Designing a minibinder for a MOSC domain-containing protein

The target is a MOSC domain-containing protein, or possibly one domain of it. Its binding site is largely acidic, spread over loops, helical segments and a little strand, with small nonpolar patches among the charges.

Target sequence: MTDGVSTALDTNGEGAVAQAPASTMAGSIAGIARHARAKSPMEVIDDVEITIEAGLHGDFRGRVKPGGKGRRQVTLLERGDWDAAMAEVGRDIPWYERRANLLVDSFDLPQIPGTRLRIGADVVLEVTRHTDPCDRMDALAPGLFAALTPDWRGGACTRVLMGGRIAVGDEIRIEEP

Starting design, a helical minibinder of 76 residues: SSEELARELKKRYAYLLRQVAEGDDFALMKLVRRLVRKVDDEDEEVWDFFYNQLSPENRERYRELRREFREEYRRQ

Every structure and outcome here comes from computer prediction, with no laboratory measurement behind it.

At the start, the binder's second helix offers Lys30, Arg33, Arg34 and Lys38 to the target's Glu78, Asp81, Asp108 and Asp151, while its first helix lies along the target's Ala84, Pro150, Asp151 and Arg153. Each design adds a mutation to the current lead and is compared with it.

Following D40P, predicted affinity for the target is maintained. Binder position 40 sits in a loop, where neither aspartate nor proline keeps steady contact with the target. The pose shifts, but the starting design remains the lead.

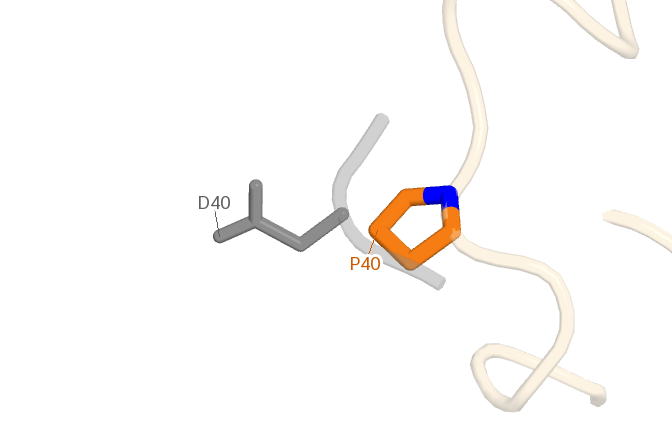
The site of D40P, with no target residue near enough to draw; in close-ups the old side chain is gray, the new one orange and target residues blue. Only one of the repeated predictions is pictured each time, with dashes for its possible hydrogen bonds; only those that persist from model to model count as bonds in the text.

For the L16E variant, the modelled strength of binding grows greatly. Leu16, in the binder's first helix, has no lasting target contact, whereas glutamate forms a salt bridge with the target's Arg153. The binder also repositions: its Tyr15 gains contact with Asp83 and Ala87 and its Arg34 pairs with Asp81, while its Tyr13 loses its hydrogen bond to Asp151. The new charge pair probably drives the gain, perhaps helped by the new pose. This design becomes the lead.

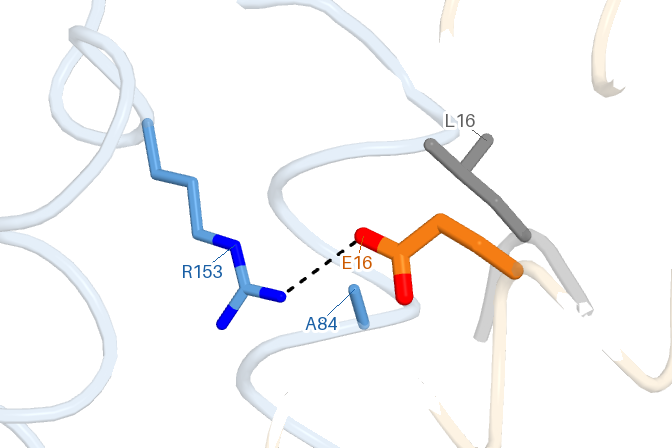
L16E with target Ala84 and Arg153, the old binder laid onto the new pose.

Following Y13E, the binder is predicted to bind more weakly. In the lead, Tyr13 of the first helix only grazes the target's Asp151, and glutamate puts a like charge beside it. Repulsion may explain why the pose moves and the binder loses the salt bridges from Glu16 to Arg153 and from Arg34 to Glu78 and Asp108. Tyr13 stays.

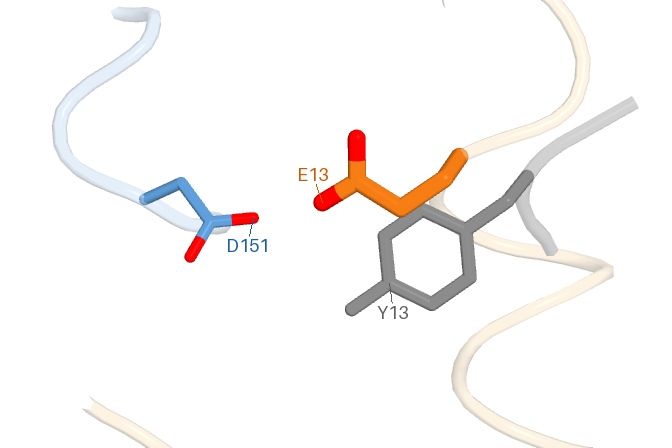
Y13E with target Asp151, the old binder laid onto the new pose.

Computed affinity decreases after R37H. Arg37, on the binder's second helix, brushes the target's Asp108 and Gln111, while histidine holds no steady contact in the shifted pose. Being shorter and mostly uncharged, it may forfeit an attraction to this acidic surface. Arg37 is kept.

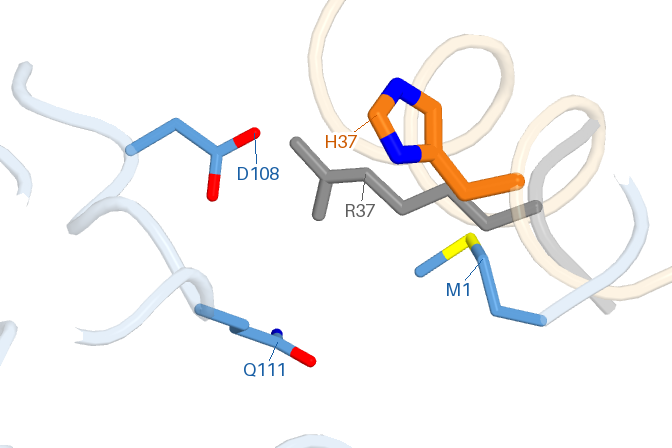
R37H with target Met1, Asp108 and Gln111.

For the R33K variant, predicted binding strength shrinks sharply. In the lead, Arg33 of the second helix lightly touches the target's Ala22, Ser23 and Asp108. Lysine actually forms a salt bridge with Asp108 as the pose shifts, so the contacts do not explain the loss. The mutation is dropped.

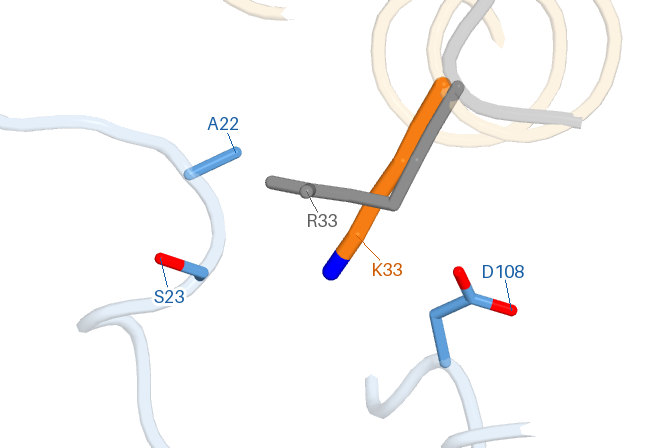
R33K with target Ala22, Ser23 and Asp108.

Following F26V, the binder is expected to bind far more weakly. Phe26, on its second helix, rests against the target's Ser106, Phe107 and Asp108. With valine, the binder cannot be placed reliably, so the new contacts are unknown. A small branched side chain probably cannot cover the surface that the ring does, and Phe26 stays.

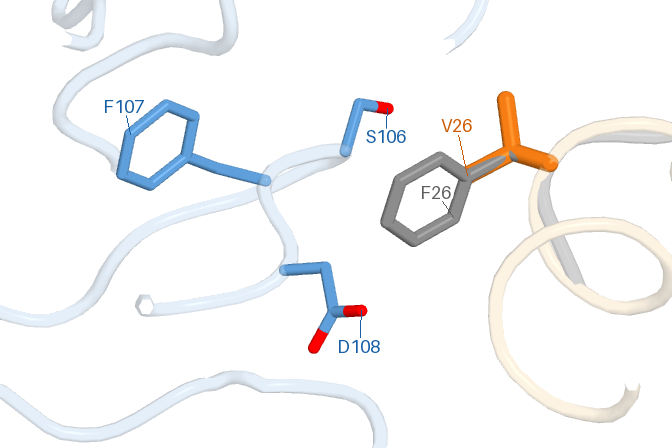
F26V with target Ser106, Phe107 and Asp108, the variant laid onto the earlier design's pose.

Predicted affinity falls steeply after R33D. The light contacts of binder Arg33 with Ala22, Ser23 and Asp108 give way to an uncertain binding mode. Aspartate could repel the target's Asp108, but since lysine also fares badly, charge cannot be the whole story. Arginine's reach or its broad guanidinium group may matter, and it is retained.

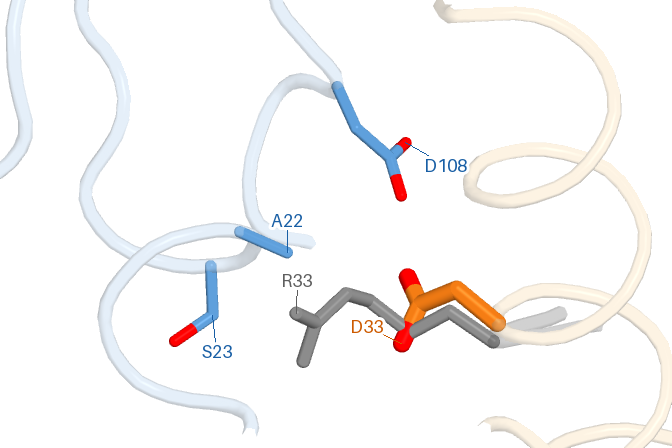
R33D with target Ala22, Ser23 and Asp108, the variant laid onto the earlier design's pose.

For the E68Q variant, the computed strength of binding persists. Glu68, in the binder's fourth helix, lies against the target's Gln19, and glutamine just skims Ala18 in a shifted pose. The charge seems to contribute little here, and the lead is unchanged.

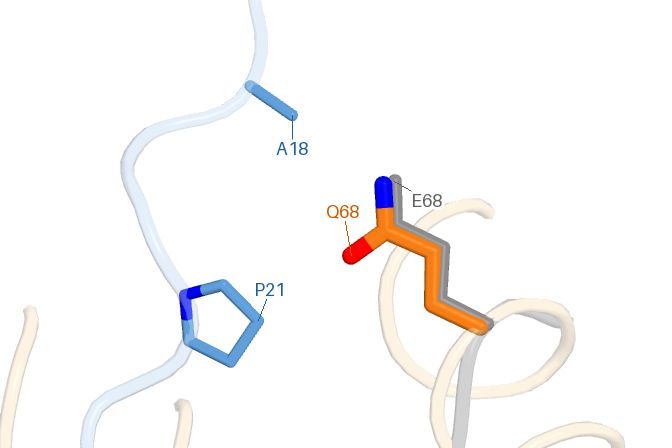
E68Q with target Ala18 and Pro21, the old binder laid onto the new pose.

Following R12L, the binder is predicted to bind more strongly. Arg12, in the first helix, forms a salt bridge with the target's Glu88 but also sits near the like charge of Arg153. Leucine gives up both, keeping the contact with Pro150 and the backbone hydrogen bond to Arg153. Relief from repulsion, along with a nonpolar partner for the proline, plausibly outweighs the lost bridge.

As the pose adjusts, the binder's Tyr13 regains its hydrogen bond to Asp151. Less favorably, its Glu16 moves near Asp81, its Arg34 loses the bridge to Asp81, and its Lys30 leaves Asp108. The lead now carries R12L/L16E.

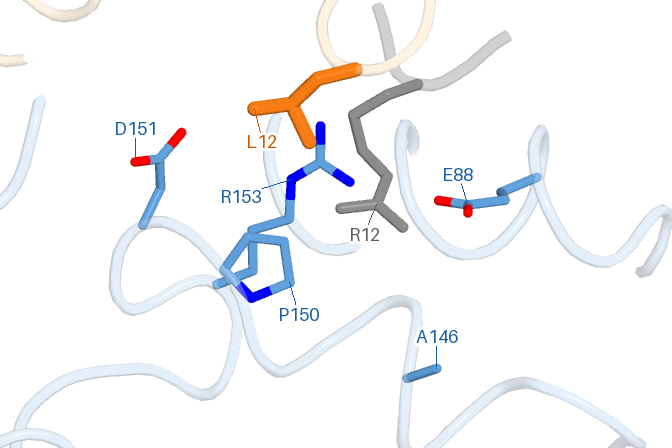
R12L with target Glu88, Ala146, Pro150, Asp151 and Arg153.

Modelled affinity is maintained after E68F. In the current lead, binder Glu68 hydrogen bonds to the backbone of the target's Ala22, while phenylalanine leans on Ala20 instead. As with glutamine, the exchange makes little difference, suggesting a tolerant position. Glu68 stays.

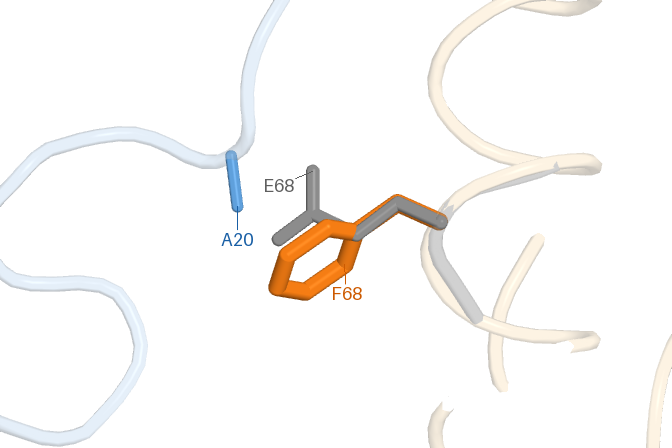
E68F with target Ala20, the old binder laid onto the new pose.

For the F49A variant, predicted binding strength grows. Neither phenylalanine nor alanine at this position in the binder's third helix touches the target consistently, so direct contacts offer no explanation. Elsewhere, the binder's Arg34 recovers its salt bridge with Asp81, perhaps because removing the ring lets the helices settle differently. F49A joins the lead.

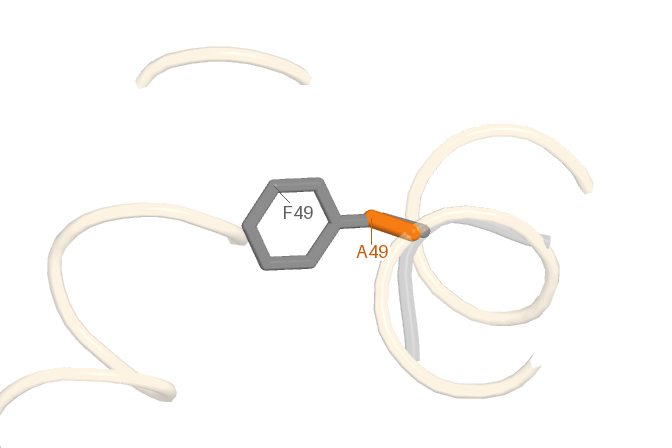
F49A, the old binder laid onto the new pose, with no target residue near enough to draw.

Following L12P, the binder is expected to bind much more weakly. Proline preserves the backbone hydrogen bond to the target's Arg153 but loses leucine's contact with Pro150. It also lacks the amide hydrogen that helical bonding needs, so it may distort the first helix. Leu12 stays.

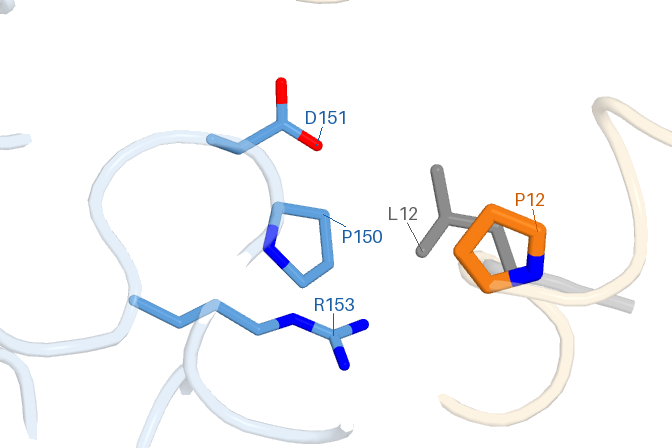
L12P with target Pro150, Asp151 and Arg153.

Computed affinity drops heavily after K30Y. Lys30, on the binder's second helix, forms salt bridges with the target's Glu78 and Asp81, whereas the tyrosine variant yields no trustworthy model of the complex. A bulky neutral ring is probably a poor substitute for a flexible positive charge among these carboxylates. Lys30 is kept.

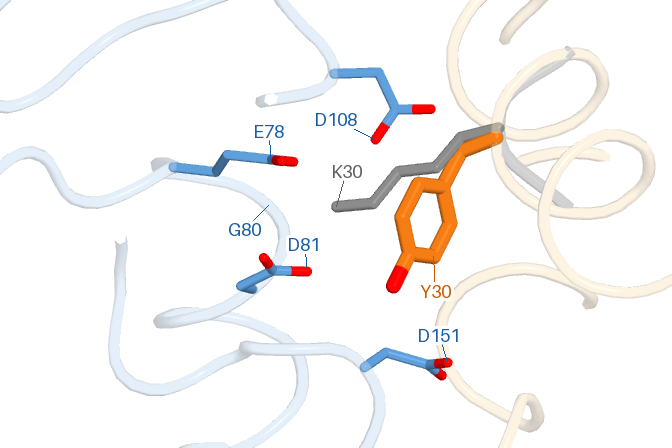
K30Y with target Glu78, Gly80, Asp81, Asp108 and Asp151, the variant laid onto the earlier design's pose.

For the Q76L variant, modelled binding strength shrinks. The binder's last residue lies against the target's Ile112 whether it is glutamine or leucine, so the local contact does not account for the decline. Farther away, binder Tyr15 loses Ala87 and Arg34 loses its bridge to Asp81, which may contribute. Gln76 stays.

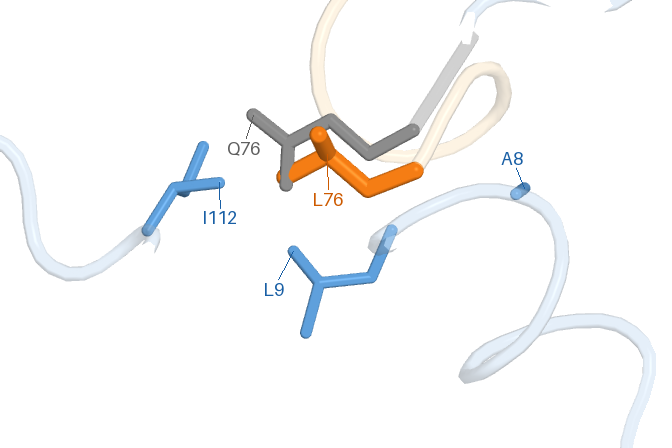
Q76L with target Ala8, Leu9 and Ile112, the old binder laid onto the new pose.

Following L12F, the binder is predicted to bind more weakly. Phenylalanine keeps leucine's contact with the target's Pro150 and the backbone bond to Arg153, and also presses against Asp151 and Arg153. However, binder Tyr13 no longer nestles against Asp151, and Arg34 loses its bridge to Asp81. The larger ring may crowd its neighbors, and Leu12 is retained.

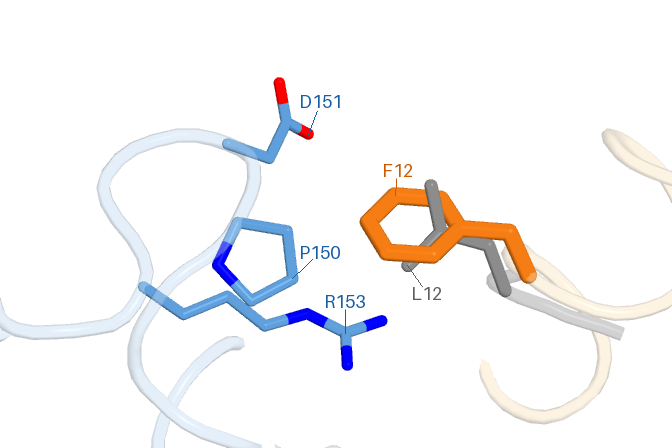
L12F with target Pro150, Asp151 and Arg153.

The best design overall is R12L/L16E/F49A. It is predicted to bind far more strongly than the starting design, and its interface is modelled with confidence.

Final sequence: SSEELARELKKLYAYELRQVAEGDDFALMKLVRRLVRKVDDEDEEVWDAFYNQLSPENRERYRELRREFREEYRRQ

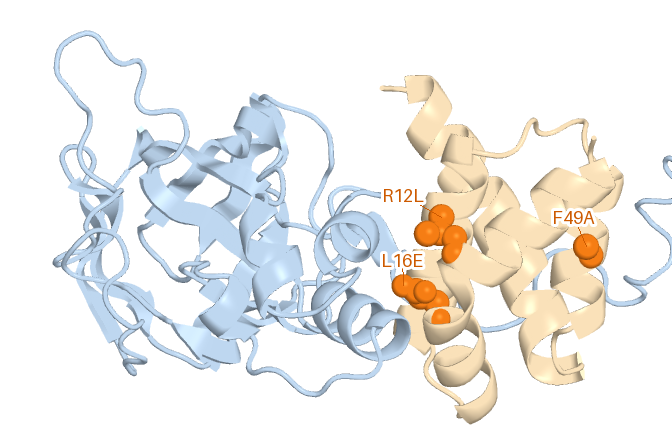
The final complex, with the target pale blue, the binder pale orange and the side chains that differ from the start as orange spheres.

The predictions favor a binder whose second helix meets the target's acidic residues with positive charge: Lys30 for Glu78 and Asp81, Arg33 for Asp108, Lys38 for Asp151, and Arg34 reaching across this cluster. Arginine is preferred over lysine or aspartate at 33 and over histidine at 37. Beside these charges, the large ring of Phe26 covers the target's Ser106 to Asp108.

On the first helix, the predictions favor glutamate at 16 to pair with the target's Arg153, a medium-sized nonpolar leucine at 12 against Pro150, and Tyr13 to hydrogen bond with Asp151, with Tyr15 lying along Asp83, Ala84 and Ala87. Alanine at binder position 49 and glutamine at 76 are preferred for less clear reasons, while 40 and 68 tolerate the changes tried. The changes to avoid are an acid at 13, proline or extra bulk at 12, a small side chain at 26, and trading away the positive charges tested on the second helix.